The target is the N-terminal PadR-type domain of a transcription regulator from Alphaproteobacteria. The binder is a helical miniprotein of 79 residues.

Target sequence: MLTELEGSVLSELHHRGRQTAFQVRRSFSNSPSIEWRGSAGAVYPAIKRLERDGLIAAEAKGDGRATRLLSVTTAGVEAMMQWACDPARAASVGIDPFRMRAGIWMQLEGARRAEVFTAVRQELLEGLERLAGFSRHGDAIERASVDLSLRLQRARLDWLDAAAAGED

Starting binder sequence: SSNLTDREVARKLDVYASEIRRAYDDSELVLNNFFGVLDDPEFSAYRDRFLAFRREMEERGVSYDSYFDLIRDFIETLQ

The two are predicted to dock like this:
Amino acid sequence: MLTELEGSVLSELHHRGRQTAFQVRRSFSNSPSIEWRGSAGAVYPAIKRLERDGLIAAEAKGDGRATRLLSVTTAGVEAMMQWACDPARAASVGIDPFRMRAGIWMQLEGARRAEVFTAVRQELLEGLERLAGFSRHGDAIERASVDLSLRLQRARLDWLDAAAAGED
Amino acid sequence: SSNLTDREVARKLDVYASEIRRAYDDSELVLNNFFGVLDDPEFSAYRDRFLAFRREMEERGVSYDSYFDLIRDFIETLQ
């Protein structure tokens, strides 16, 4: 059974094609998600496991160097599709930075809570601008992913504004 | 593109080389993955320096037990 990181690595390779392990790592370290950026250090072990299991293959770049280019195997595509299409995993309530923090925020003294909400709101607005710019030249897969991210961030913004207005 | 000092590059390369080494015991796989790092445009200015360092060590008769040790010594030259 693939981990979320392993599924994501297969998806990145499948989407972007042959690339080095470092290019895969760079995708994670450039993610708009702090959590996925934090996972960049686990990319090489994930690639090793996927290669061991026959889900990715490596070949020489062909430029007289020993550089390895990775690609997804037929078995890797099948595993990725099973992972992506598993409804129980796809619909799971995942780790969400707001969900994990919201109870704590509502316990803060009002002036402190207002300061936190203002700062978080500013980060959300700046992130929305970055995501909007990020998707302008993406392909259909990239646009679908970024559109979902924009919708989720707008929902967080709406929750934050409602919580601030209704203050308990 | 490359506003980083040699010391800043050394810190980044040390992180990436260490991640590769923790993942792979095979010395040749460590080297091959490290070339993937140096082929990136961010580090391309250091790729030729690494190759020159490797040639210099060979000319001087320096023997390494593993390519990770060669990589580590190269990174030390950037500090």

The site on the target combines exposed aromatic rings with positive charge. Its helices present F22 and Y44, flanked by R25, R26 and K48, while a loop and the adjoining strand supply K61, R65, A66, T67 and R68. All structures here are computed, and each effect on binding is a judgment drawn from a predicted interface, not a measurement. The starting design serves as the current lead until a variant outranks it.

## Variant 1: positions 37, 39 and 43

V37A+D39L+F43Y ranks far worse than the starting design, and its placement on the target becomes uncertain. In the lead, binder V37 and F43 rest against target F22, while binder D39 forms salt bridges with target K61 and R65 and a hydrogen bond with T67. Leucine can make none of these polar bonds, and alanine offers the ring less surface, so either change could contribute.

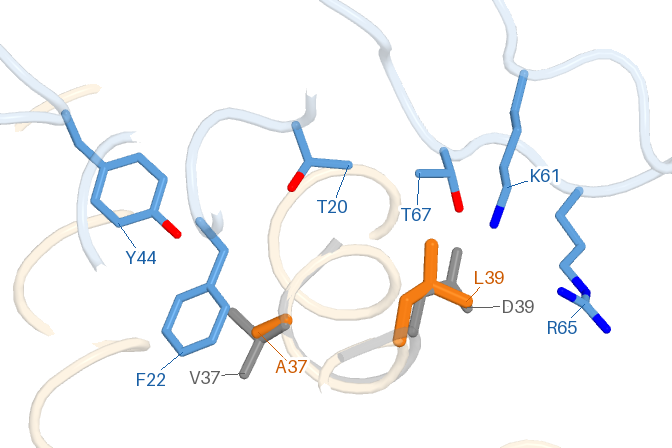
Binder D39L and V37A are laid onto the earlier pose near target F22, K61, R65 and T67, with old side chains gray, new ones orange and target residues blue. Here and below, any dashes link polar atoms that lie close in one sampled model; only those that persist from model to model count as bonds in the text.

## Variant 2: positions 16, 32 and 40

Predicted affinity falls sharply with Y16D+N32Q+D40L, and no reliable complex emerges. Binder Y16 lies against target F22 and R25 in the lead, N32 meets target A66 and R68, and D40 pairs with target R26. The variant puts a charge beside an aromatic ring and removes one beside an arginine, both plausible liabilities.

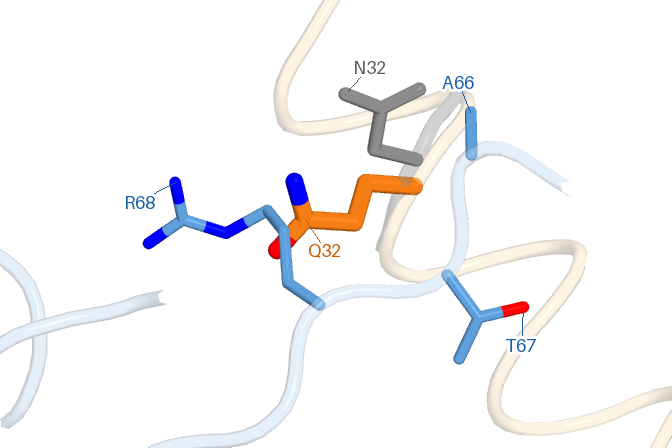
Binder N32Q is overlaid on the earlier pose beside target A66, T67 and R68.

## Variant 3: positions 19, 43 and 47

E19F+F43M+R47Y is expected to hurt badly. Binder E19, on the first helix, normally forms a salt bridge with target R25, which phenylalanine cannot replace. Methionine takes away a ring that touches target F22, and tyrosine removes a positive charge near target R65. With the pose unresolved, these effects cannot be separated.

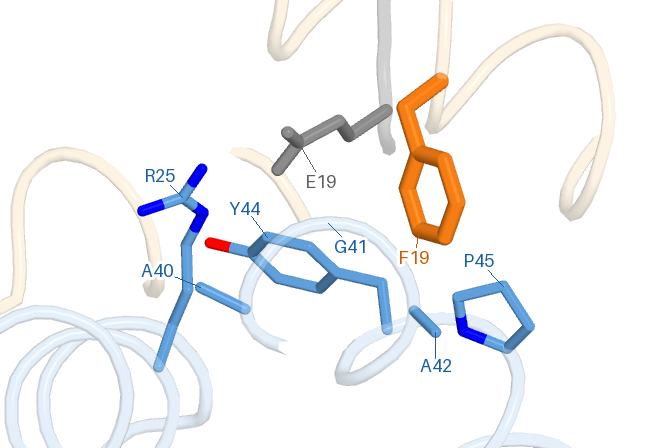
Binder E19F is superimposed on the earlier pose near target R25, G41 and Y44.

## Variant 4: positions 16, 32 and 39

Y16E+N32Y+D39G also ranks far below the lead, with no dependable binding geometry. Glutamate again brings charge next to target F22, and tyrosine adds bulk near target A66 and R68. Glycine gives up the carboxylate that engages target K61 and R65, and may also loosen the binder's second helix.

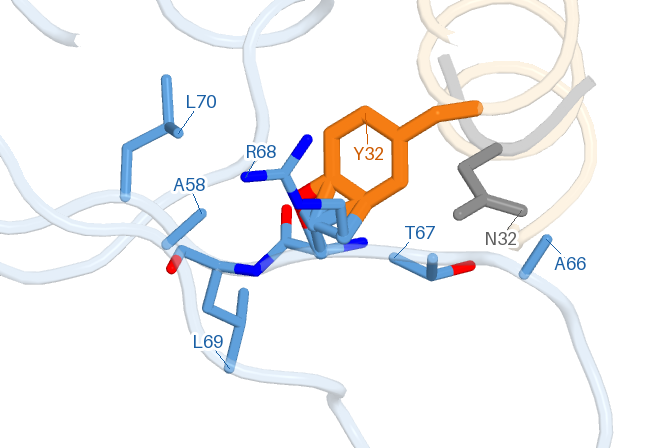
Binder N32Y is shown with target A66, T67, R68 and nearby residues.

## Variant 5: positions 15, 36 and 39

With V15E+G36L+D39Q, predicted affinity drops steeply and the docking is uncertain. Binder V15 only grazes target R25 in the lead, and G36 sits at the edge of contact with target T20, F22 and T67. A leucine may not fit where glycine leaves room. Glutamine at binder position 39 can still hydrogen-bond but cannot form salt bridges.

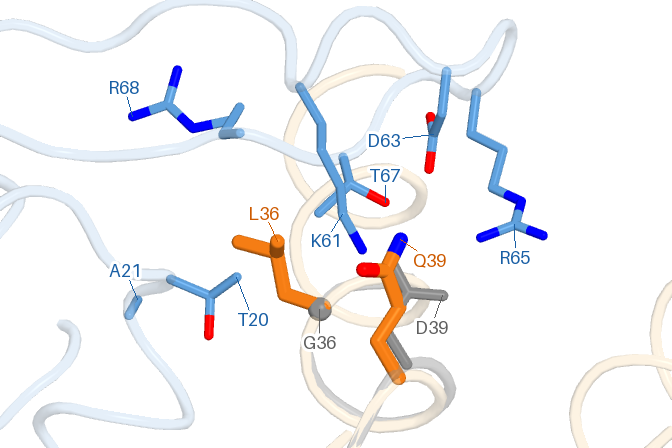
Binder G36L and D39Q are laid onto the earlier pose near target T20, K61, R65 and T67.

## Variant 6: positions 23, 32 and 47

A23F+N32M+R47W ranks much worse, and the model cannot place it convincingly. Binder A23 nestles against target Y44 and P45, with its backbone hydrogen-bonded to target K48. So close an approach may leave no space for phenylalanine. The longer methionine near target R68 and the broad tryptophan near target R65 are further possible causes.

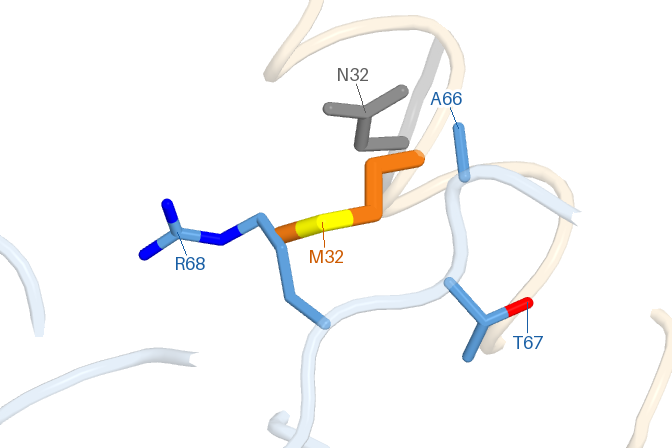
Binder N32M is overlaid on the earlier pose next to target A66, T67 and R68.

## Variant 7: positions 16, 37 and 43

Y16H+V37I+F43I brings a large fall in predicted affinity and leaves no trustworthy pose. All three binder positions touch target F22 in the lead. Histidine is smaller than tyrosine, isoleucine is larger than valine, and position 43 loses its flat ring, so the surface around F22 probably changes shape on several sides at once.

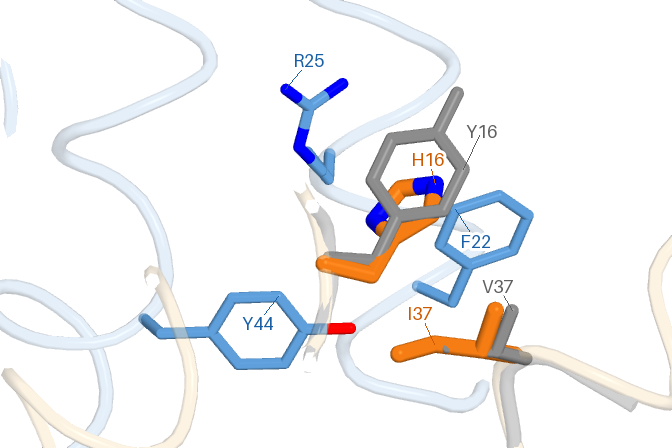
Binder Y16H and V37I are superimposed on the earlier pose around target F22, R25 and Y44.

## Variant 8: positions 20, 35 and 47

I20Y+F35Q+R47Y falls far behind the lead, without a settled position on the target. Binder I20 supplies a compact hydrophobic contact to target Y44, and tyrosine may be too long for it. Binder F35 only brushes target T67, though a polar replacement could disturb the binder's own packing. R47Y recurs near target R65, again with partners that obscure its effect.

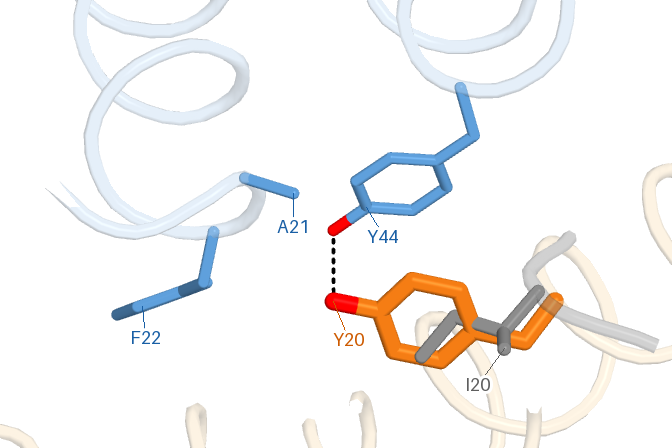
Binder I20Y is shown with target A21, F22 and Y44.

## Variant 9: positions 16, 32 and 47

Y16I+N32L+R47Y ranks better and becomes the current lead, carrying all three mutations forward. Binder I16 keeps the contact with target F22 but no longer reaches R25. L32 meets target A66 and R68 as asparagine did, now with a nonpolar side chain suited to alanine's methyl group and arginine's aliphatic stem. Y47 still lies against target R65, without the like-charge pairing of two arginines. Binder F35 also gains a contact with target A66.

Relief of repulsion and better hydrophobic packing are both reasonable explanations, but no mutation is isolated. R47Y also appears in variants 3 and 8, so it evidently does not guarantee a gain.

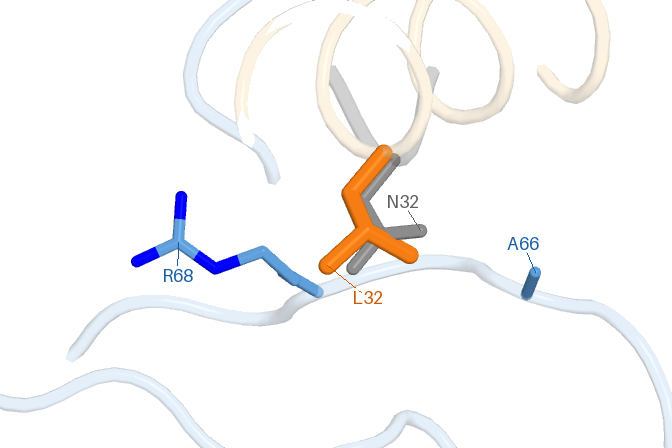
Binder N32L is shown beside target A66 and R68.

## Variant 10: positions 19, 32 and 43

Against the new lead, E19A+L32F+F43H is expected to hurt severely, and its pose is unreliable. Alanine forfeits binder E19's salt bridge to target R25. Phenylalanine puts a rigid ring where leucine fits against target A66 and R68, and histidine makes a partner of target F22 more polar. Any of these may matter.

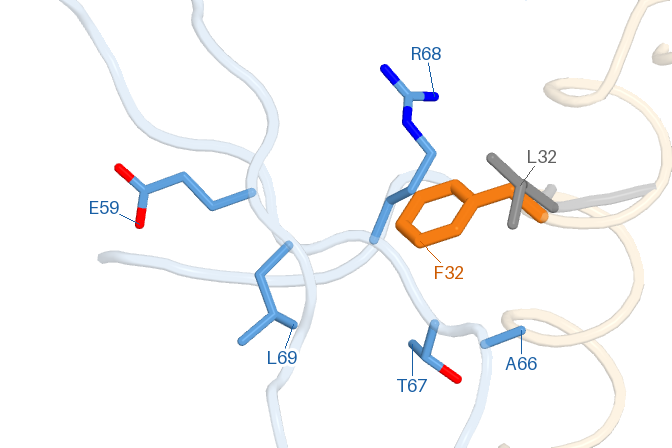
Binder L32F is laid onto the earlier pose near target A66, T67 and R68.

## Variant 11: positions 16, 35 and 39

I16W+F35I+D39Q ranks far worse, yielding no credible complex. Tryptophan is much bulkier than the isoleucine touching target F22, while the shorter side chain at binder position 35 may not reach target A66. As in variant 5, glutamine removes the negative charge facing target K61 and R65.

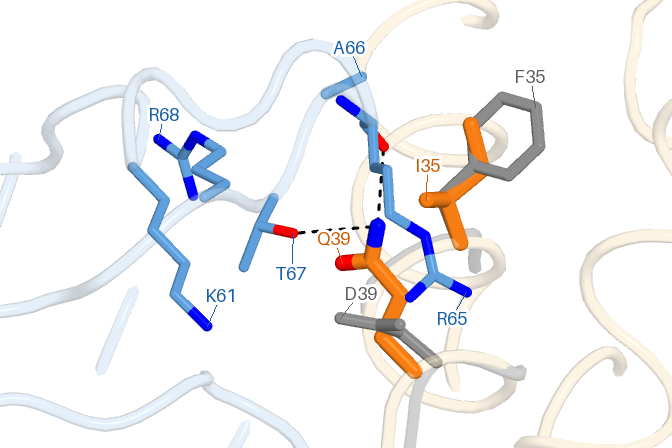
Binder D39Q and F35I are shown with target K61, R65, A66, T67 and R68.

## Variant 12: positions 19, 20 and 35

Predicted affinity is much lower for E19Y+I20L+F35Y, whose placement is in doubt. Two of the mutations are modest: leucine shifts the branch point of the side chain against target Y44, and tyrosine adds a hydroxyl near target A66. Losing binder E19's pairing with target R25 is the more obvious cost, shared with variants 3 and 10, though it is never tested alone.

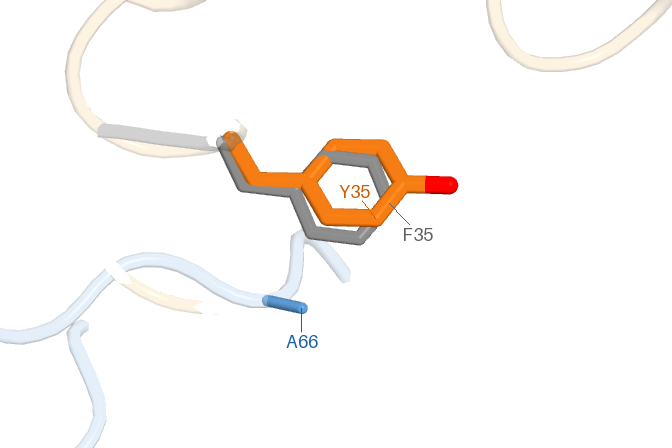
Binder F35Y is overlaid on the earlier pose beside target A66.

## Variant 13: positions 20, 39 and 47

I20W+D39Q+Y47E ranks well below the lead, a large loss with no clear pose. Glutamate at binder position 47 could in principle attract target R65, but it replaces a ring that already rests there. Any benefit may be swamped by tryptophan crowding target Y44 or by the neutralization of binder D39.

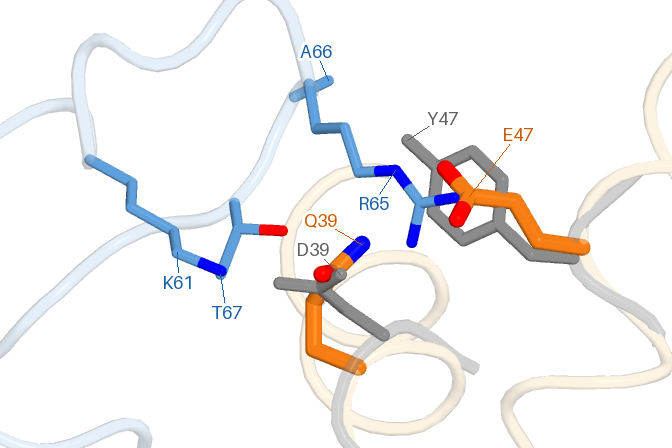
Binder D39Q and Y47E are superimposed on the earlier pose near target K61, R65, A66 and T67.

## Variant 14: positions 44, 45 and 57

Predicted affinity rises with S44G+A45G+M57Q, which is kept whole as the current lead. None of these binder residues contacts the target consistently, before or after mutation: positions 44 and 45 lie in a loop, and 57 is in the third helix. Nearby, binder D48 gains a salt bridge with target R65. The glycines may give the loop enough freedom to let that helix settle differently, but the contacts do not show which mutation is responsible.

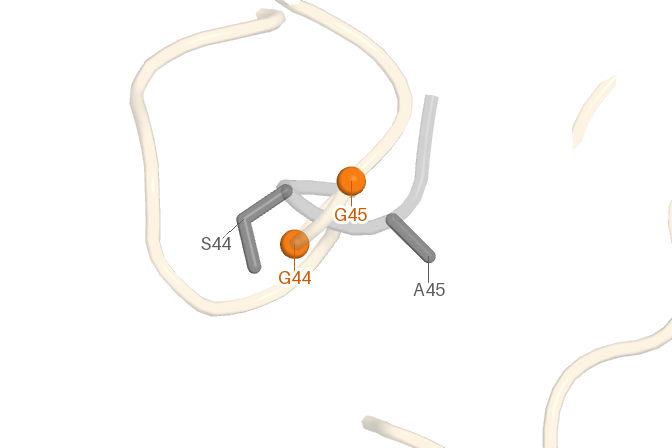
Binder S44G and A45G are shown, with no target residue close enough to be drawn.

## Variant 15: positions 20, 23 and 39

I20T+A23E+D39T is expected to hurt greatly, and the model finds no firm docking. Threonine reduces the hydrophobic surface offered to target Y44, and glutamate brings bulk and charge into binder A23's close contact with target Y44 and P45. At binder position 39, threonine might hydrogen-bond to target T67 but offers no charge to K61 or R65.

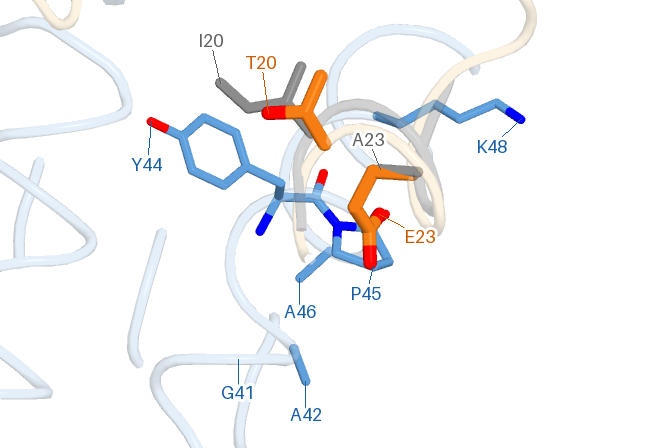
Binder A23E and I20T are laid onto the earlier pose near target Y44, P45 and K48.

## Variant 16: positions 15, 16 and 48

V15A+I16L+D48T ranks far worse and has no well-defined pose. In the current lead, binder I16 touches both target F22 and Y44, and leucine, despite its equal size, may fit them differently. Threonine cannot keep binder D48's salt bridge to target R65. V15A trims a residue only marginally in contact with target R25.

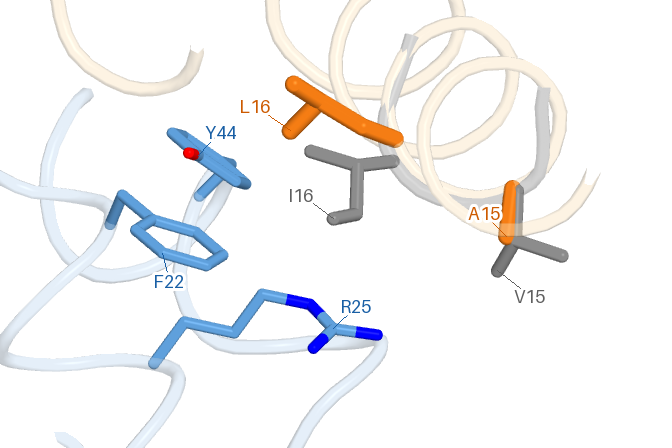
Binder I16L and V15A are overlaid on the earlier pose near target F22, R25 and Y44.

## Variant 17: positions 32, 40 and 43

L32I+D40N+F43Y lowers predicted affinity sharply. Here the modelled contacts can be compared directly: binder I32 still meets target R68, and N40 and Y43 still touch target F22. What disappears is the salt bridge from binder position 40 to target R26. Since asparagine keeps aspartate's size without its charge, this suggests the charge matters, although the other two mutations may contribute.

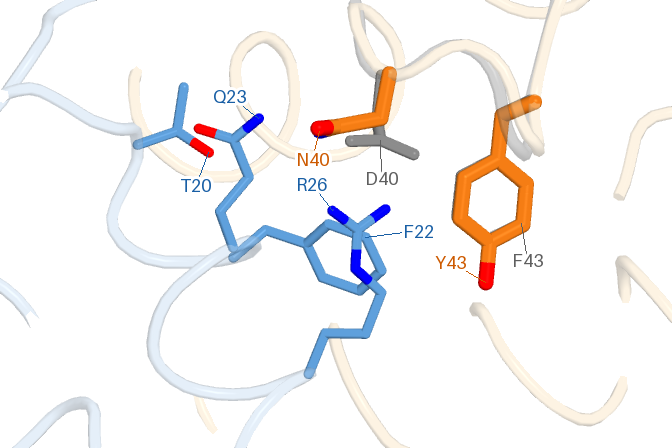
Binder D40N and F43Y are shown with target T20, F22, Q23 and R26.

## Variant 18: positions 20, 23 and 39

I20L+A23G+D39E ranks much worse, with its position on the target unresolved. Glutamate preserves the charge facing target K61 and R65 but extends it by one carbon, perhaps spoiling the geometry. Leucine and glycine both alter the binder surface against target Y44, and glycine can weaken a helix. Even these conservative changes are poorly tolerated together.

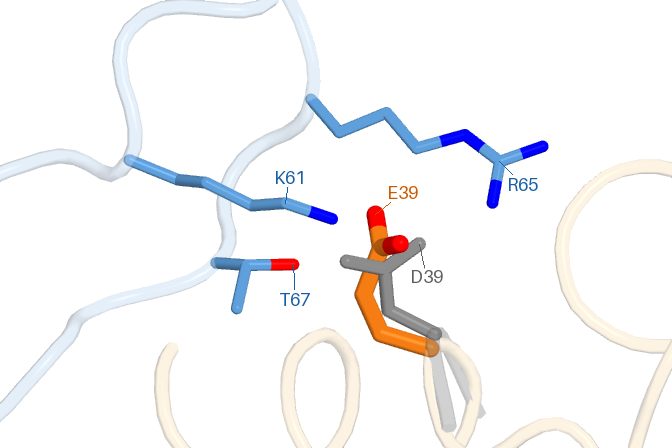
Binder D39E is superimposed on the earlier pose near target K61, R65 and T67.

## The resulting design and what the target favors

The best design is variant 14, which carries Y16I+N32L+S44G+A45G+R47Y+M57Q relative to the start. It ranks far better than the starting design, and its interface is predicted with confidence.

Final binder sequence: SSNLTDREVARKLDVIASEIRRAYDDSELVLLNFFGVLDDPEFGGYYDRFLAFRREQEERGVSYDSYFDLIRDFIETLQ

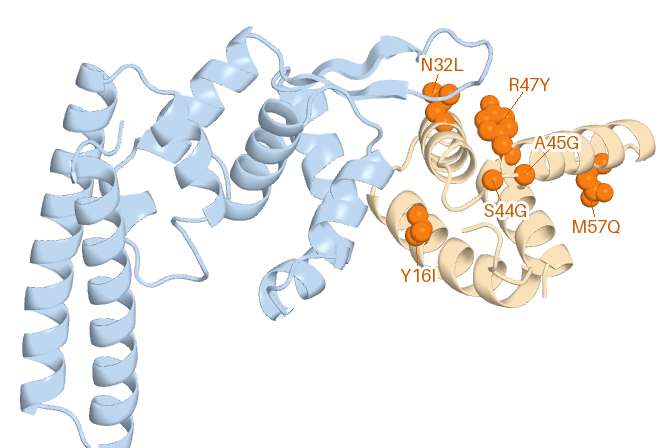
The whole final complex is shown with the target pale blue, the binder pale orange and the side chains that differ from the start as orange spheres.

The predictions favor closely fitted nonpolar side chains around the target's aromatic rings. Binder I16, V37 and F43 surround target F22, while I16, I20 and the small A23 meet target Y44, joined by the polar N33. Along the target's loop and strand, binder L32 lies against R68 and F35 against A66. An uncharged Y47 rests on target R65 and hydrogen-bonds to the backbone of A66.

Around this packing, the predictions favor acidic residues facing the target's positive charges: binder E19 for R25, D40 and E42 for R26, D39 for K61 and R65, and D48 for R65. Glycines at binder positions 44 and 45 accompany a predicted gain without any steady contact of their own.

The changes to avoid, by these predictions, are neutralizing binder positions 19, 39, 40 or 48, placing acids at 16, and introducing large rings at 20, 23 or 32. Even similar-looking replacements at the packing positions deserve caution. Because every variant changes three residues at once, these preferences are inferred from combinations, and none is established for a single position.